The target is a carboxymuconolactone decarboxylase family protein from Bacillota.

Target sequence: MKEVMNMSEKTRLENGQETLAQVDGEAAANVMHSLADIAPDVGKYILEFAFSDIYNRPGLDLKQREMITVTALLIQGDTADQLQVHLNGALNVGLTKTEVVETMIHCIPYIGFPRVLNGLTVARHVFETR

Starting minibinder sequence: MSSKSLFSKEFQISYARSAYRLSAKYGKNENSIKILKAAIKILKAGDPDNPKLLETLSAAQAVADILSKEEVDQEALRAALERFKEAIMRLR

Modelled complex:
């Protein structure tokens, strides 16, 4: 096998790694560590499908994508760990704390207070650690 | 059985390649620093008995240290990036 490496060509895995670094590069390594012993391929699927195939589609920028992701996780519920990652991601890609809070408030008429109150608790923790 | 590595060598190579690519293309850049930090964490969890992996980790750390400075020494950066590239190529 050749030792020659084409450093300019990117795999889907590498595209995902680079996109996730923009969103939450510190959390990326933690997520991969948490999956490594039980389901390492799930980490690969997250990188290749979510953060390469979907996140790199034209038509929406990262701020728009993080707002949608936060909304989807908030609606789904029982997603505190993932919501924390993406709240950090939302701030990292340029959403303000006000925009994050208003995104959650906007969901109240559609999903009720309990899920939003839970989400705001996660947001408080994220804001306090920045 | 003691765990030698949490990650496959292929996964570690891909993270090192991504960190090299962004650092070489953009230099001191927020995303370059973020991906270097991620790659270093991934490499640190590697097989401690693999000297090629340890060299790649050391080379990645050297690039990160140079890029963390307020004033980046461009000659040092160029040398560290070349060392990092060579380490990645040998890790395969």
């Amino acid at each position: 096998m050749k030792e020659v490496m084409n450093m300019s060509e990117k795999t889907r895995l590498e595209n995902g790694q680079e996109t996730l670094a923009q969103v939450d590069g510190e959390a990326a390594a933690n997520v991969m560590h948490s999956l490594a012993d039980i389901a390492p391929d799930v980490g690969k699927y997250i990188l290749e499908f979510a953060f390469s195939d979907i996140y790199n589609r034209p038509g929406l920028d990262l701020k728009q994508r993080e707002m949608i992701t936060v909304t989807a996780l908030l609606i789904q519920g029982d997603t505190a760990d993932q919501l924390q990652v993406h709240l950090n991601g939302a701030l990292n890609v340029g959403l303000t704390k006000t925009e994050v809070v208003e995104t959650m408030i906007h969901c109240i008429p559609y999903i009720g207070f309990p899920r939003v109150l839970n989400g705001l608790t996660v947001a408080r923790h994220v804001f306090e650690t920045r | 059985m003691s765990s030698k590595s949490l990650f496959s060598k292929e996964f570690q190579i891909s993270y090192a390649r991504s960190a090299y690519r962004l650092s070489a293309k953009y230099g001191k850049n927020e995303n370059s620093i973020k991906i270097l930090k991620a790659a270093i964490k991934i490499l640190k969890a590697g097989d401690p008995d693999n000297p090629k992996l340890l060299e790649t980790l050391s080379a990645a750390q050297a690039v990160a240290d140079i890029l963390s400075k307020e004033e980046v020494d461009q000659e040092a950066l160029r040398a560290a990036l070349e060392r990092f590239k060579e380490a990645i190529m040998r890790l395969r």

Every structure and effect reported here is a computed prediction, not a measurement.

The first design makes two binder mutations, R17->K and N31->Q. R17, on helix 1, forms a salt bridge with target E14, lies against target M5 and M7, and hydrogen bonds to the target backbone at N6 and E9. N31, on helix 2, touches target Q22. In silico, the pair should lower affinity, so the starting design stays. No reliable pose emerges. Lysine keeps the charge but may be unable to reproduce arginine's spread of hydrogen bonds, though N31->Q could also contribute.

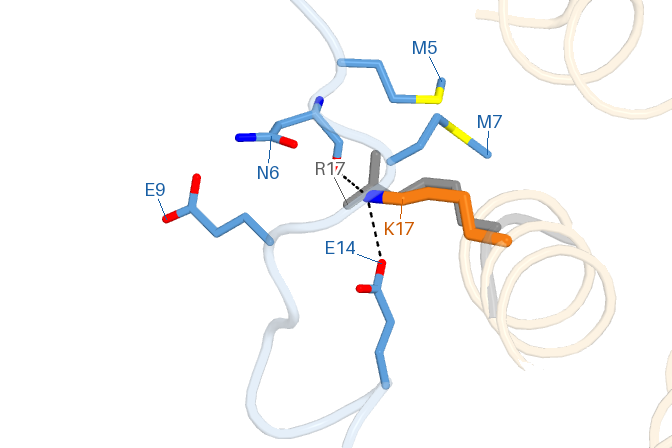
R17->K beside target M5, N6, M7, E9 and E14, with the old side chain gray, the new one orange and target residues blue. Throughout, dashed lines are the polar contacts of just the one model drawn; the text follows the consensus of the predictions, so the two can differ.

A45->E changes a helix 2 alanine that only grazes target H33. Following this mutation, the target is predicted to be bound better, and E45 is carried forward. The glutamate makes no lasting contact itself. Elsewhere, binder Y15 gains contacts with target G25 and A28, and binder S14 adds a backbone hydrogen bond to target Q17, while binder F7 and F11 lose some packing. The binder may settle differently, but the contacts give no direct explanation.

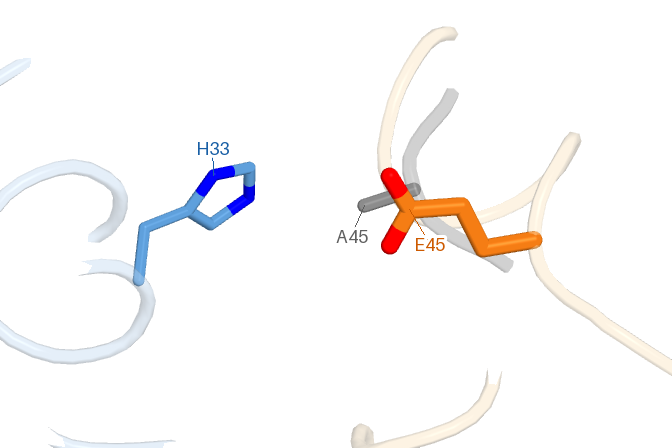
A45->E beside target H33.

F7->W and F11->P alter a loop phenylalanine resting on target M32 and H33 and a helix 1 phenylalanine that also meets M32. This variant's predicted affinity sinks far below that of the best design so far, and it is dropped. Its placement is uncertain. Proline may disrupt the helix, and tryptophan may be too bulky.

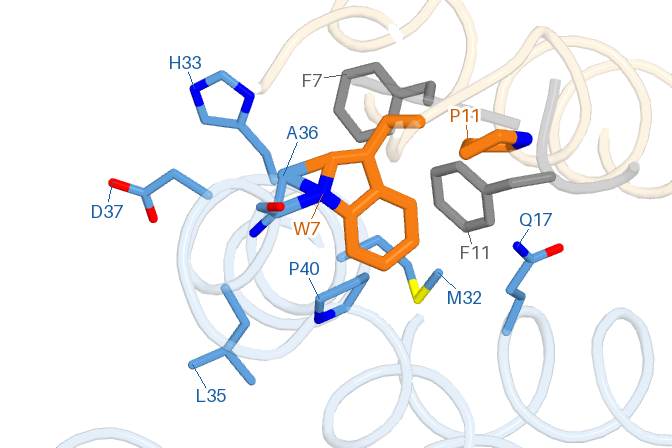
F7->W and F11->P near target M32, H33 and A36.

F7->L comes paired with S14->R. Binder F7 covers target M32 and H33, while S14, on helix 1, sits against target L13 and E14 and hydrogen bonds to Q17. Should both be adopted, the target is expected to be held more weakly, so they are set aside. L7 keeps the same partners, and R14 forms a salt bridge with target E14 but gives up the bonds to Q17. The new charge pair apparently does not repay that loss, although the leucine's share is unknown.

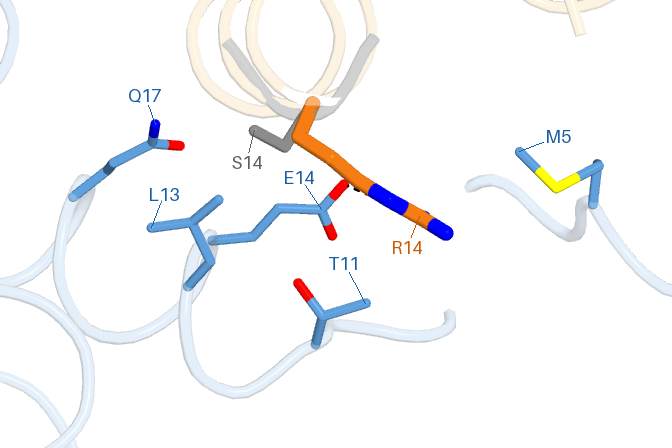
S14->R among target T11, L13, E14 and Q17.

Another design combines R17->K, at the arginine that engages target E14 and the nearby loop, with I42->E, at a helix 2 residue touching target A29. The binder is modelled as much looser than the best design so far, and the pair is dropped. There is no dependable pose. Beyond any cost of the lysine, a carboxylate is probably a poor neighbor for alanine's methyl group.

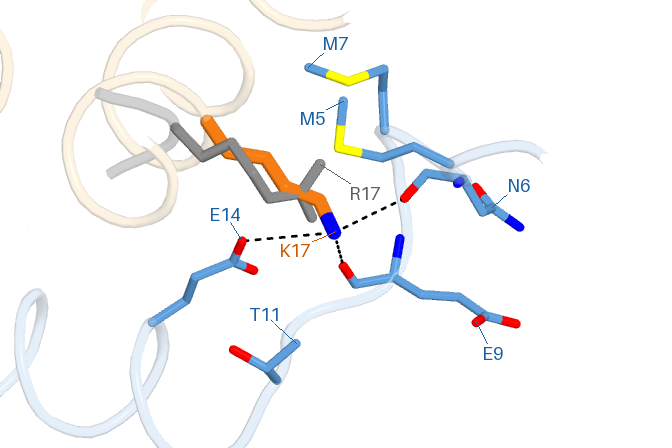
R17->K near target N6, M7, E9 and E14.

Y15->L replaces a helix 1 tyrosine that lies across target Q17, A28 and A29 and hydrogen bonds to the backbone of G25. In silico, this should leave affinity about the same, and Y15 stays. Leucine only brushes target Q17, which suggests that the tyrosine's contacts add little net benefit.

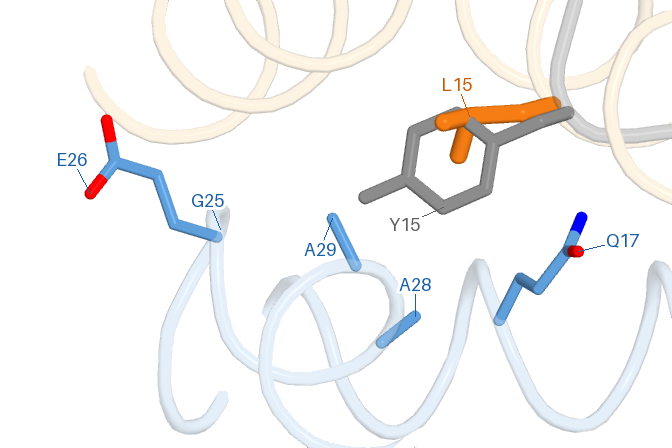
Y15->L near target Q17, G25, A28 and A29.

I42->V shortens the binder side chain that meets target A29. Following this mutation, the target is predicted to be bound worse than by the best design so far, so I42 remains. Valine scarcely reaches A29, and binder N31 loses a hydrogen bond to the backbone of target A21. Although binder F7 now touches target A29, isoleucine's extra carbon seems useful for seating helix 2.

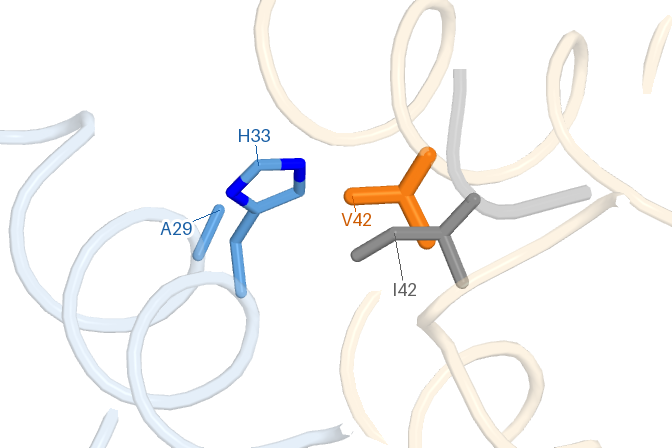
I42->V beside target A29 and H33.

F7->L and S14->Y change the binder's contact with target M32 and H33 and its serine bonded to target Q17. The variant's computed affinity falls far below that of the best design so far, and it is set aside. No convincing pose is found. A plausible cause is that a tyrosine ring cannot fit where serine approaches the target helix so closely.

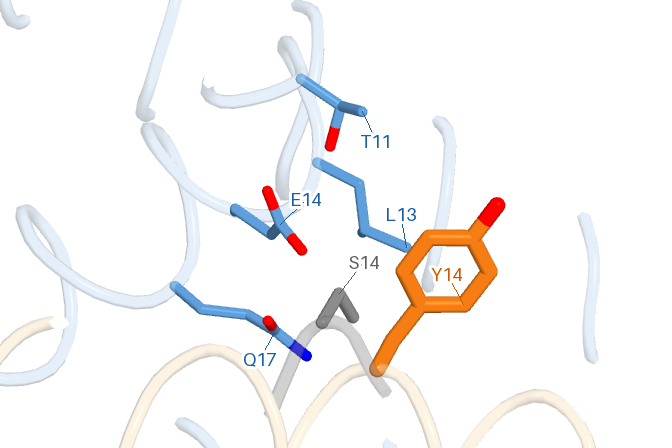
S14->Y among target T11, L13, E14 and Q17.

The next design carries R21->M and I35->R. Binder R21, on helix 1, forms salt bridges with target E14 and E18, leans on K10 and hydrogen bonds to the target backbone at M7 and E9. I35, on helix 2, lightly touches target A21 and G25. Should both be adopted, the predicted hold on the target is far weaker, so neither is kept. The pose is unresolved. Methionine cannot supply the salt bridges, and R35 may put a charge against a largely nonpolar spot.

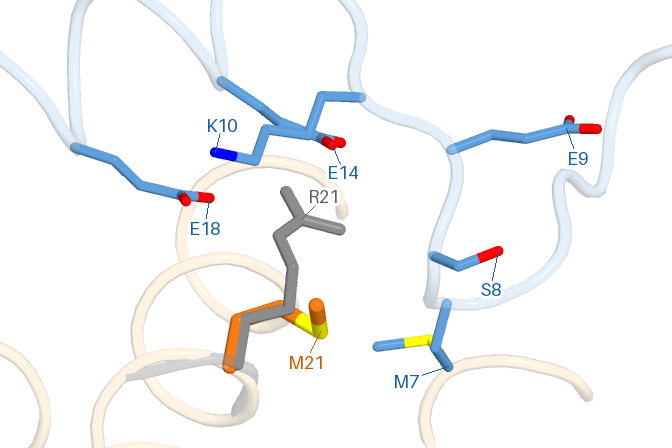
R21->M, laid onto the earlier design's pose, near target M7, E9, K10, E14 and E18.

R21->N changes the same arginine, alongside A38->P at a helix 2 residue that skims target A29. This binder is predicted to be much looser than the best design so far and is dropped. It cannot be placed with confidence. Asparagine is neutral and probably too short to span the target's glutamates, while proline may distort helix 2.

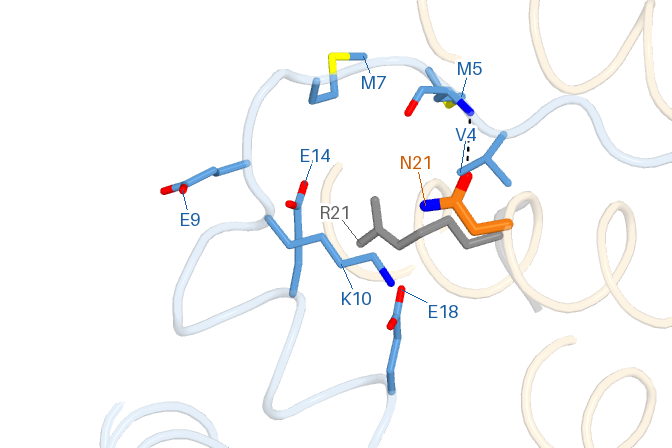
R21->N near target M7, K10, E14 and E18.

S14->D and R17->Y replace the binder's partners for target Q17 and for target E14 and its neighboring loop. In silico, they should lower affinity sharply, and neither is retained. With no trustworthy pose, one inference is electrostatic: the pair adds a negative charge and removes a positive one beside target E14.

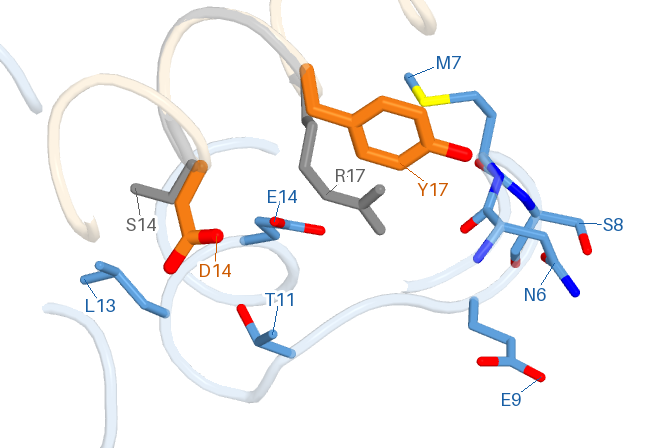
S14->D and R17->Y, laid onto the earlier design's pose, near target N6, M7, E9, L13 and E14.

F7->Y adds a hydroxyl to the binder ring lying on target M32 and H33. Following this mutation, the target is expected to be bound far worse, so F7 stays. No clear pose is available to explain so large an effect. The hydroxyl may crowd the site or be buried without a hydrogen bond partner.

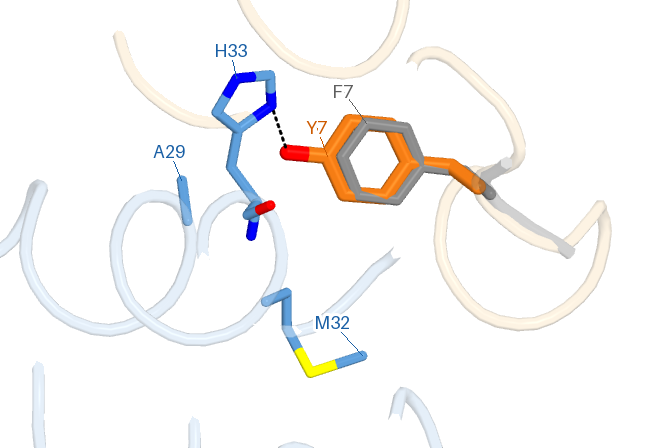
F7->Y beside target A29, M32 and H33.

F11->Y and M89->E alter binder residues that touch target M32 and, from helix 4, target M7, respectively. The variant's predicted affinity drops far below that of the best design so far, and it is discarded. Its pose is uncertain. A hydroxyl may suit the nonpolar surroundings of target M32 poorly, but this design cannot separate the two mutations.

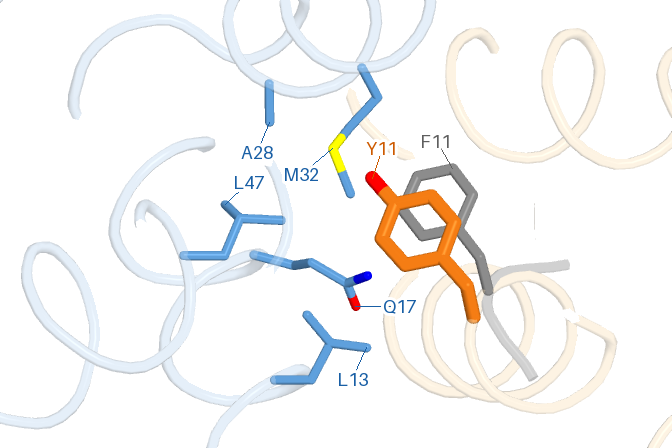
F11->Y near target L13, Q17, A28, M32 and L47.

Y15->F removes the hydroxyl from the binder tyrosine that bonds to the backbone of target G25. Should it be adopted, the target is expected to be held about as tightly, and Y15 again stays. The ring still covers target Q17, A28 and A29. As with leucine, the hydrogen bond appears dispensable.

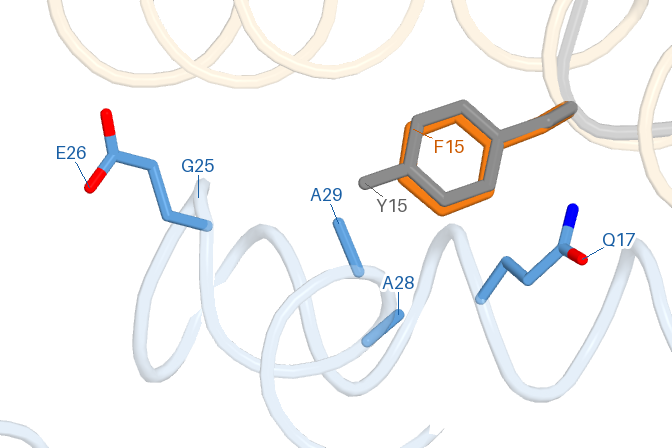
Y15->F near target Q17, G25, A28 and A29.

S2->A changes a binder loop residue with no stable target contact, and S14->I changes the serine bonded to target Q17. The binder is modelled as far looser than the best design so far, and both are dropped. No reliable pose results. Position 14 is the likelier cause, since isoleucine adds branched bulk and has no side-chain hydrogen bond to offer.

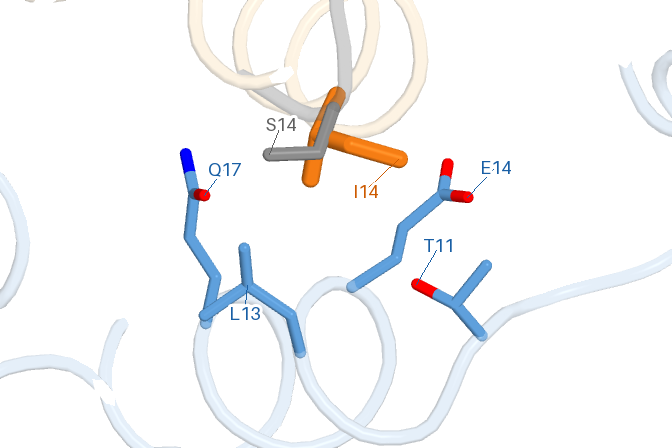
S14->I among target T11, L13, E14 and Q17.

I35->F is combined with M89->E. Binder I35 only grazes target A21 and G25, and M89 rests on target M7. In silico, the pair should raise affinity greatly, and both are carried forward. F35 lies against target Q17 and A21, while E89 hardly reaches M7. Binder Y15 and R21 lose their hydrogen bonds to the target backbone at G25 and E9, respectively. The ring plausibly fills space that isoleucine left open, though neither mutation is tested alone. Since E89 is tolerated here, F11->Y becomes the stronger suspect in the earlier pairing.

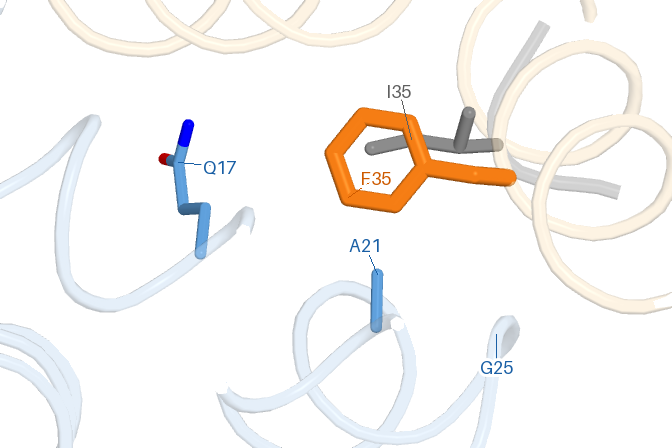
I35->F beside target Q17, A21 and G25.

L6->G and F7->L reshape the binder loop, where L6 touches target H33 and A36 and F7 touches target M32 and H33. Following these mutations, the target is predicted to be bound better, and both are kept. G6 barely meets target A36, and L7 retains the phenylalanine's partners. Binder I42 and E45 now engage target H33, through packing and a hydrogen bond, while binder Y15 leaves target Q17 and A28. A slimmer loop may let helix 2 approach H33. The result also points to position 14 in the earlier F7->L designs, although leucine may need glycine beside it.

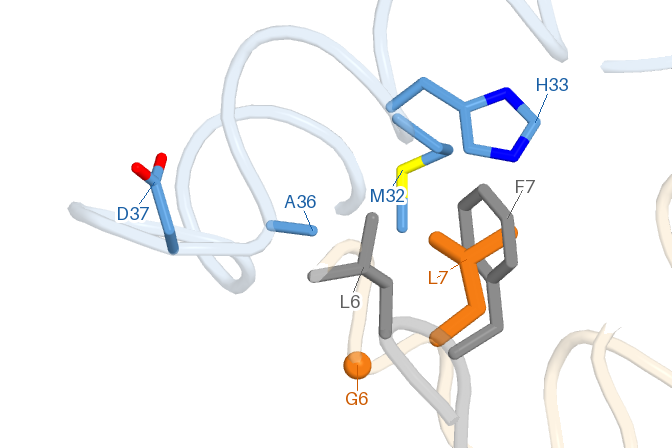
L6->G and F7->L near target M32, H33, A36 and D37.

S14->T and R21->M change the binder serine bonded to target Q17 and the arginine paired with target E14 and E18. This variant's predicted affinity sinks far below that of the best design so far, and it is dropped. T14 touches only target L13, and M21 only target K10. Binder L7 loses target M32 and H33, while binder Y15 finds new bonds to the target backbone. Losing the central polar contacts probably lets the binder shift.

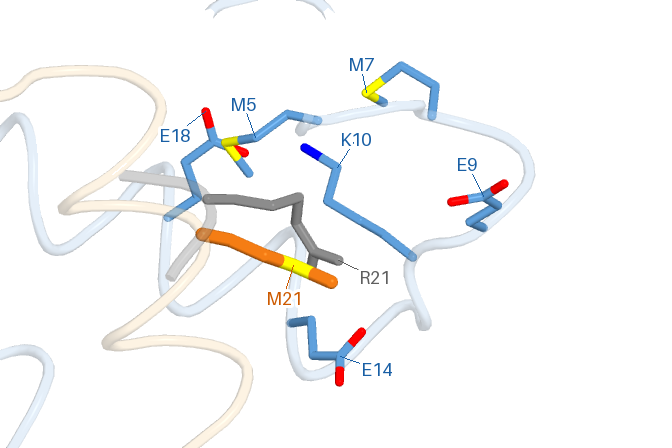
R21->M near target M7, K10, E14 and E18.

The best design overall carries L6->G, F7->L, I35->F, A45->E and M89->E. Its interface is modelled with confidence, and it is predicted to bind far better than the starting design.

Final sequence: MSSKSGLSKEFQISYARSAYRLSAKYGKNENSIKFLKAAIKILKEGDPDNPKLLETLSAAQAVADILSKEEVDQEALRAALERFKEAIERLR

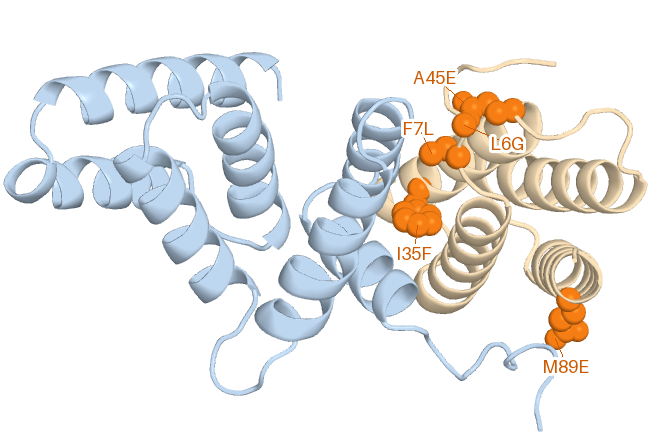
The final complex, with the target pale blue, the binder pale orange and side chains that differ from the start as orange spheres.

The predictions favor a polar center on binder helix 1. Arginines at 17 and 21 pair with target E14 and bond to the backbone of the adjoining loop, with R21 also reaching target E18, and a small serine at 14 bonds to target Q17. Every design replacing one of these fares worse, though always with a second mutation present.

Around that center, the predictions favor nonpolar binder side chains: leucine at 7 (with glycine at 6) and phenylalanine at 11 against target M32, phenylalanine at 35 (introduced with E89) against target Q17 and A21, and isoleucine rather than valine at 42. Glutamate is favored at 45, where it ultimately bonds to target H33, and position 15 accepts tyrosine, phenylalanine or leucine. Tyrosine at 7 is strongly disfavored. On the less direct evidence of paired mutations, the predictions also argue against larger residues at 14, tyrosine at 11, arginine at 35, glutamate at 42 and proline in either of the two main contacting helices.